The starting design was a nanobody directed at a bacterial DUF3718 domain-containing protein.

Target sequence: MKVILFLVISGISNGSDEAFNYQLQKEYTDTKECVQASIIMRKVLRAEDNLQARETDVFAHCEISKEGLNAEEYSQESNKIRRLEKFYTTTKW

Starting nanobody: EVQLVESGGGLVQAGGSLRLSCVASGITGGLGIMAWYRQPPGNERDWVATIIGDRPRYADSVKGRFTVSRDNAKNTLYLQMNSLEPEDTATYYCWDIWNLIWGQGTLVTVSS

Predicted starting complex, target first:
């Protein structure tokens, strides 16, 4: 099973003279590992931005591949991602 | 598999300079997100600097004194530390945020 971590970091668009968009993606075979990584990256990069008193948009999300899954399996794995994201959002790192 | 090895730490007098290196092995290429963190004795690990692609970011406490850079041909991340102060004393860690891999750290001691 493949799950894809998408990371997008955008520079400040709130009156900044410079804008940037930095995009990465990475494959995982374990949904839990993908969600943990996405939450860690989001929290760390947003915390660094707050310490600098700067604003960036950090998007990190896991998406499951449909390949090799029937509709029920896909729905179950997608729901697992949502549950894990909720759980780890409240977990200290 | 990715491994990070820091070097360049040591004892330096206040006002001095030191350059840390973090050599990555097992990296397959591509842009990454690399950072320096430090842990003062008996304290929590604090953020120092991050480089995202070619864009550096710094904690306020080191801005203007520290410079993060990287040499992709050598898979090496650098931290140039100038105007060192005793409060900069810490174990400095390299972190590959993209791969979630930490180095083992290098000790920097700044004496007054």

Every structure and binding outcome described here came from computation, not measurement. Residues are numbered sequentially along each chain, not by an antibody scheme.

The nanobody engaged both strands and helix on the target. In CDR3, W98 lay against target L5, L7, L24, Q25, K26 and M41, while W95 and L100 covered helical V44, A37 and I40. CDR1's I33 met target L24 and L45, and CDR2's I52 and R55 rested on strand residues I9, Y22 and F20. Binder Y37, W47 and T50 hydrogen-bonded to target E48, and binder R57 paired with target D49.

## Trial 1: position 57

Against the target, R to L at position 57 made for a worse predicted binder. The CDR2 arginine had formed a salt bridge with target D49 and leaned on Q52. Leucine cannot supply that charge, which may explain the loss in this setting, although the variant could not be placed reliably. The parent sequence stood.

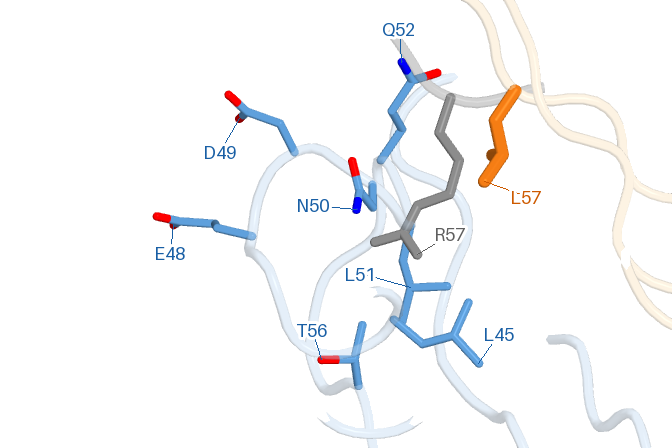
R to L at position 57 near target E48, D49 and Q52, with the old side chain gray, the new one orange and target residues blue. These views use one predicted model apiece and draw its polar contacts as dashes; the discussion ignores those that don't recur across predictions.

## Trial 2: position 50

Per the model, T to G at position 50 probably impaired recognition of the target severely. Glycine removed the CDR2 hydroxyl that had bonded to target E48, and no dependable binding arrangement emerged. The lost bond, the lost bulk and a more flexible backbone could all have contributed.

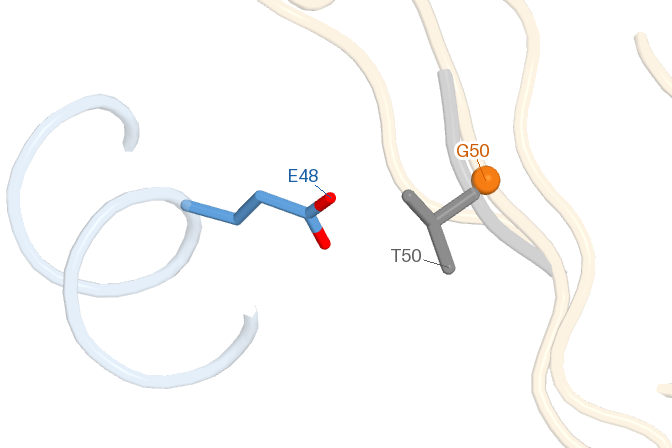
T to G at position 50 beside target E48, with the variant laid onto the earlier design's pose.

## Trial 3: position 97

With I to V at position 97 included, the binder was predicted to underperform the parent sequence. This CDR3 isoleucine had grazed target M41, V44, L45 and E48, whereas the shorter valine brushed only M41. Binder W47 also lost target L51. Even light contact with the helix seemed to have value.

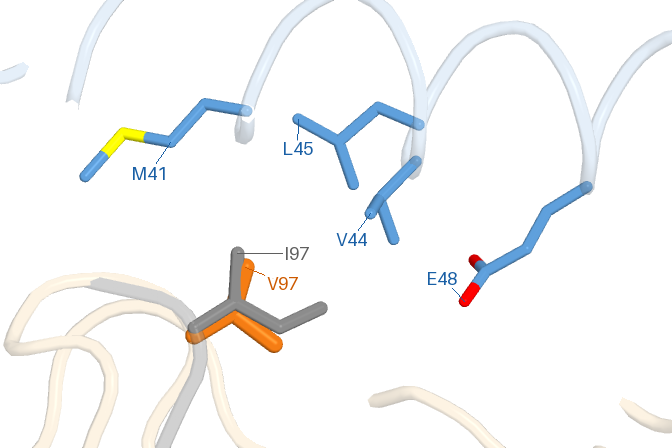
I to V at position 97, facing target M41, V44, L45 and E48.

## Trial 4: position 55

Against the target, R to N at position 55 left predicted binding about unchanged. Asparagine kept the arginine's contact with target F20 and added a hydrogen bond to S13, while binder W98 lost its backbone bond to target K26. The positive charge appeared dispensable, but the replacement was not carried forward.

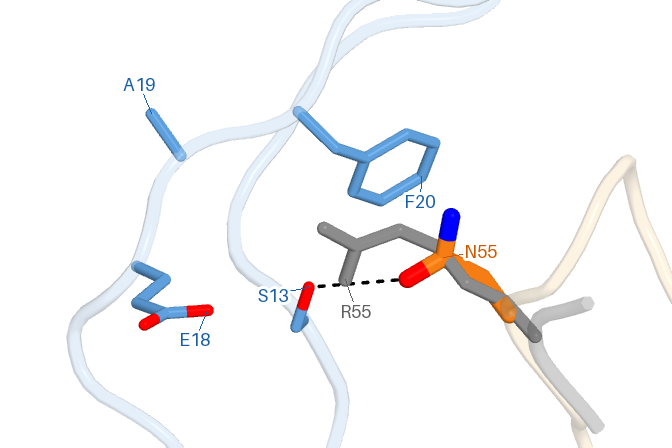
R to N at position 55, near target S13 and F20.

## Trial 5: position 50

Per the model, T to S at position 50 probably impaired recognition. Serine preserved the hydrogen bond to target E48, but binder I33 lost contact with target L45. The hydroxyl alone was evidently not enough. Threonine's methyl group may have braced its surroundings, which would also fit the larger loss with glycine.

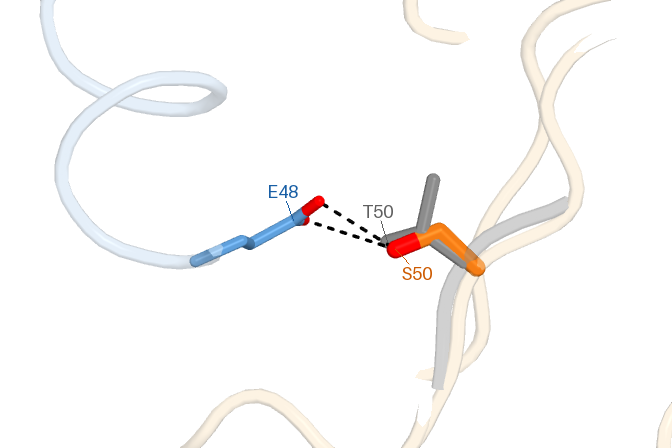
T to S at position 50, beside target E48.

## Trial 6: position 55

Carrying R to V at position 55, the binder was expected to fall short of the parent sequence. Arginine had rested against target F20, while the valine variant had no trustworthy placement. Since asparagine had been tolerated, the site may have preferred a polar side chain to a branched hydrocarbon.

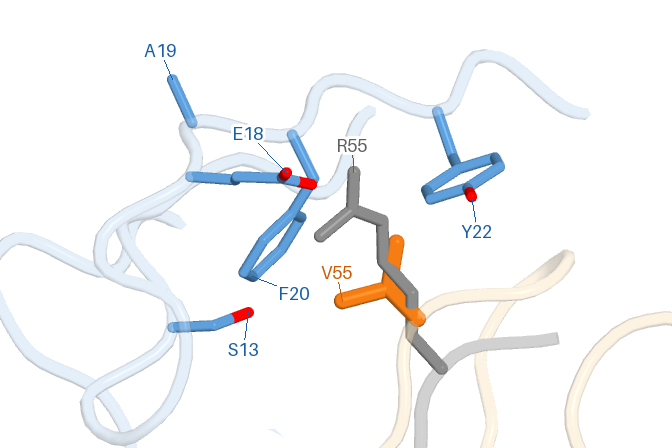
R to V at position 55, near target S13, F20 and Y22.

## Trial 7: positions 97 and 98

Against the target, I to V at position 97 with W to M at position 98 made for a worse predicted binder, of uncertain orientation. Flexible methionine may have been a poor substitute for the broad ring that spanned the target's strand leucines and helical M41. However, the valine had already been unfavorable alone, so methionine's share could not be established.

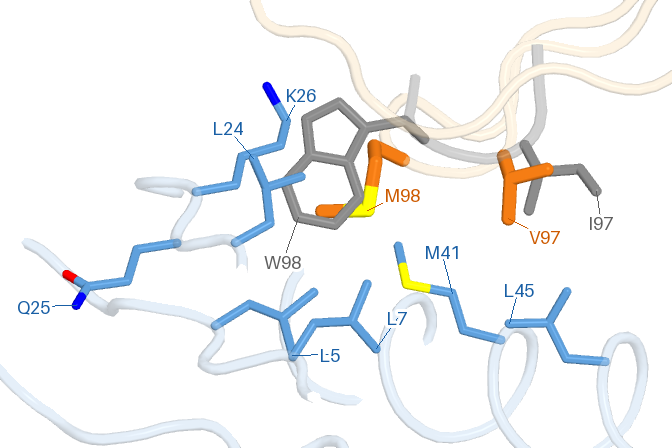
I to V at position 97 and W to M at position 98, near target L5, L7, L24, K26 and M41.

## Trial 8: positions 33 and 58

Per the model, I to S at position 33 with Y to G at position 58 probably impaired recognition severely, leaving no reliable complex. Serine removed the hydrocarbon that had met target L24 and L45. Binder Y58 had bonded to target Q52 through its backbone, which glycine might have loosened. Neither replacement could be blamed separately.

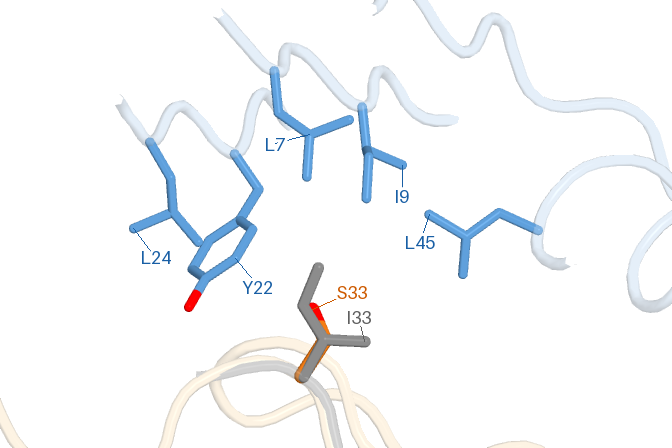
I to S at position 33 near target L7, L24 and L45, with the variant laid onto the earlier design's pose.

## Trial 9: position 53

With G to I at position 53 included, the binder was predicted to outbind the parent sequence. Glycine had scarcely reached target Y22, whereas isoleucine settled against it. Binder D54 gained a hydrogen bond to the same tyrosine and I52 reached target L45, although W47 lost target L51. Covering the aromatic residue with a nonpolar side chain plausibly drove the gain. This variant became the parent sequence.

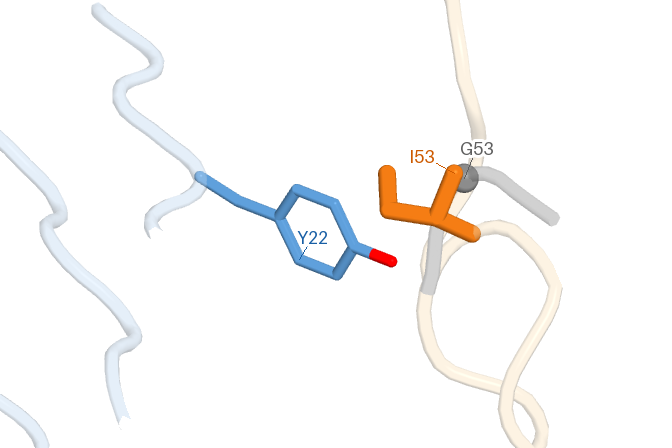
G to I at position 53, beside target Y22.

## Trial 10: position 53

Against the target, I to V at position 53 made for an essentially unchanged binder in the prediction. Valine still covered target Y22, and binder L31 picked up target L24. The smaller beta-branched side chain apparently sufficed, though the parent sequence kept isoleucine.

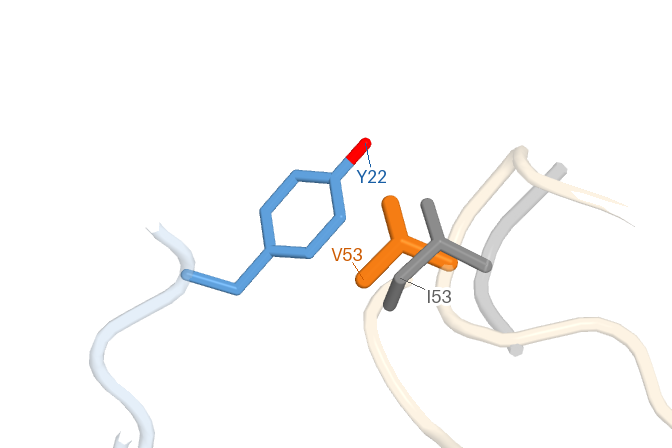
I to V at position 53, beside target Y22.

## Trial 11: position 52

Per the model, I to L at position 52 probably left recognition intact. Isoleucine had touched target I9, Y22 and L45, and leucine retained only I9. The narrower footprint had little apparent cost, perhaps because neighboring binder I53 also covered Y22. Isoleucine stayed.

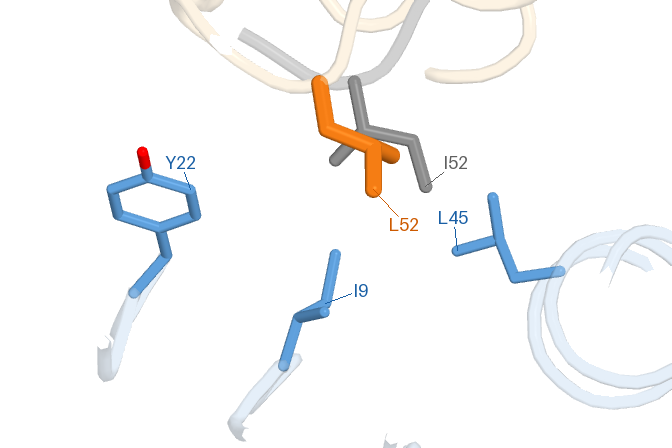
I to L at position 52, near target I9, Y22 and L45.

## Trial 12: position 33

Bearing I to G at position 33, the binder was expected to trail the parent sequence by a wide margin, and its position on the target was unresolved. In this parent, I33 only skimmed target L7, I9, L24 and L45, so its contacts hardly explained so large a loss. It may have filled space among these nonpolar residues or supported the shape of CDR1.

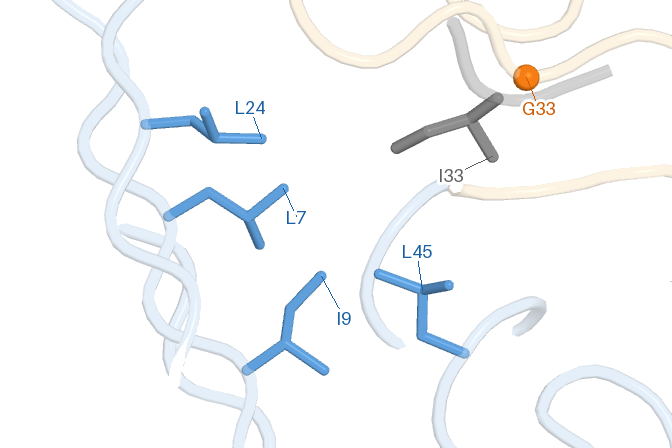
I to G at position 33, facing target L7, I9, L24 and L45.

## Trial 13: positions 53 and 97

Against the target, I to L at position 53 with I to M at position 97 made for a far worse predicted binder. The isoleucines had covered target Y22 and brushed M41 and V44, respectively, but the variant found no convincing fit. Both replacements kept nonpolar character while removing beta branching, which suggested that shape mattered at one site or both.

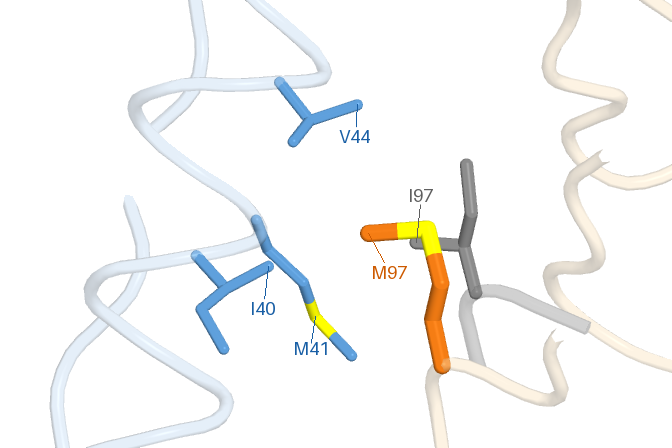
I to M at position 97, near target I40, M41 and V44.

## Trial 14: position 57

Per the model, R to L at position 57 probably enhanced recognition in the current parent sequence. Here the arginine no longer paired with target D49 and merely grazed Q52. Leucine lay against both E48 and Q52. Elsewhere, binder R55 formed a salt bridge with target D49, I53 reached target L24, and Y58 regained its backbone bond to target Q52.

The replacement was carried forward. It had been unfavorable in trial 1, before binder I53 was present, and the likely difference was that the arginine now had no salt bridge to lose.

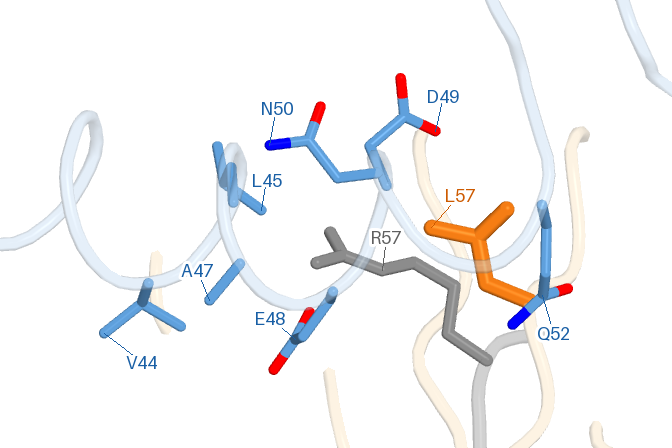
R to L at position 57, near target E48, D49 and Q52.

## Trial 15: positions 32 and 54

With G to K at position 32 and D to Y at position 54 included, the binder was predicted to outperform the parent sequence. In CDR1, where glycine had made no steady contact, lysine lay against target L24, presumably through its hydrocarbon stem. In CDR2, tyrosine gave up aspartate's hydrogen bond to target Y22 and found no lasting partner. The contacts explained the gain only partly, and neither replacement was tested alone. Both entered the parent sequence.

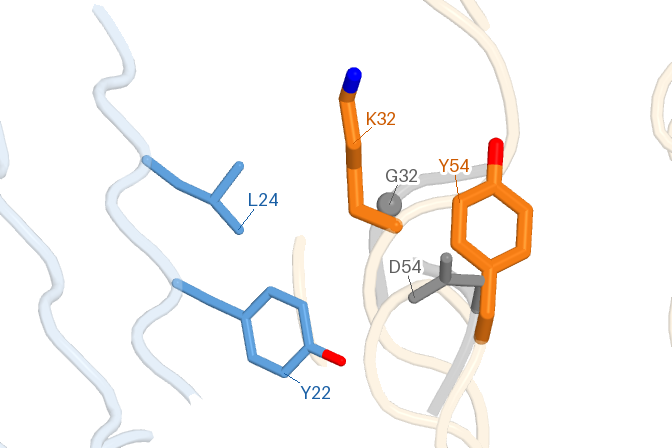
G to K at position 32 and D to Y at position 54, near target Y22 and L24.

## Trial 16: position 55

Against the target, R to D at position 55 made for a better predicted binder. Arginine by then touched only target F20, whereas aspartate met both F20 and Y22 and hydrogen-bonded to the tyrosine. Binder I52 also reached F20, and the backbones of binder P56 and Y58 bonded to target S13 and N14. In exchange, binder K32 left target L24, and L57 and Y58 left target Q52.

CDR2 appeared to have shifted toward the target's S13 and N14. A short polar side chain seemed suited to the site, consistent with the earlier asparagine and valine results. The replacement was kept.

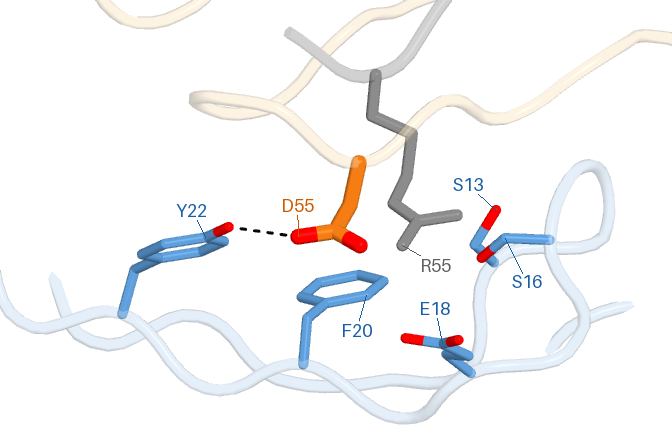
R to D at position 55, near target S13, F20 and Y22.

## Trial 17: position 98

Per the model, W to L at position 98 probably impaired recognition. Leucine held target L7, K26 and M41 but let go of L5, L24 and Q25, and its backbone bond went to Y28 instead of K26. Nearby contacts reshuffled: binder I33 and I97 moved onto target M41 from L45 and V44, and binder L100 lost target I40. The smaller side chain apparently could not match tryptophan's reach, so the parent sequence stood.

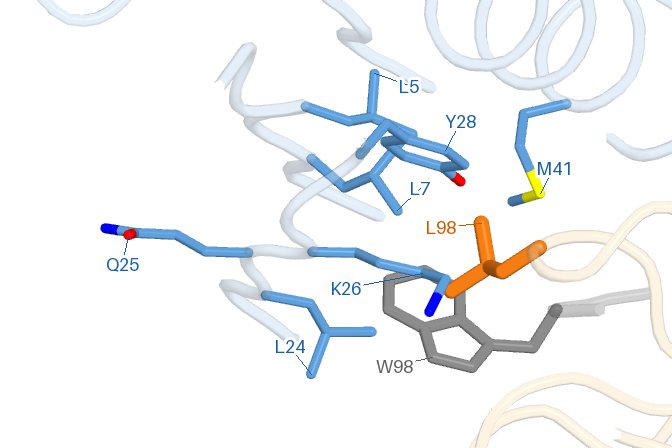
W to L at position 98, near target L5, L7, L24, K26, Y28 and M41.

## The final design and the target's preferences

The best design came from trial 16. It carried K32, I53, Y54, D55 and L57, had a confidently modelled interface, and was predicted to bind far better than the starting nanobody.

Final nanobody: EVQLVESGGGLVQAGGSLRLSCVASGITGGLKIMAWYRQPPGNERDWVATIIIYDPLYADSVKGRFTVSRDNAKNTLYLQMNSLEPEDTATYYCWDIWNLIWGQGTLVTVSS

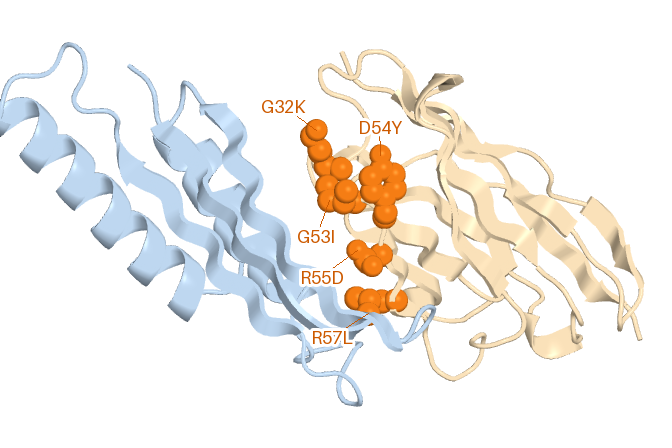
The final complex, with the target pale blue, the binder pale orange and side chains that differ from the start shown as orange spheres.

The predictions favored broad nonpolar coverage of the target's strands and helix. Tryptophan at binder position 98 spanned the two, with isoleucine at 33 against target L24 and L45, and binder W95, I97 and L100 along the helix. Around target I9, F20 and Y22, they favored isoleucine or leucine at binder position 52, isoleucine or valine at 53, and aspartate at 55 to bond with Y22. At the edge of the site, binder P56, Y58 and K63 bonded to target S13 or N14, and binder D60 paired with target R54, although those bonds were not tested individually.

The predictions disfavored shrinking binder I33, T50, I97 or W98, placing valine at 55, and combining leucine at 53 with methionine at 97. Leucine at 57 was favored only in a background where the arginine it replaced had already lost its salt bridge.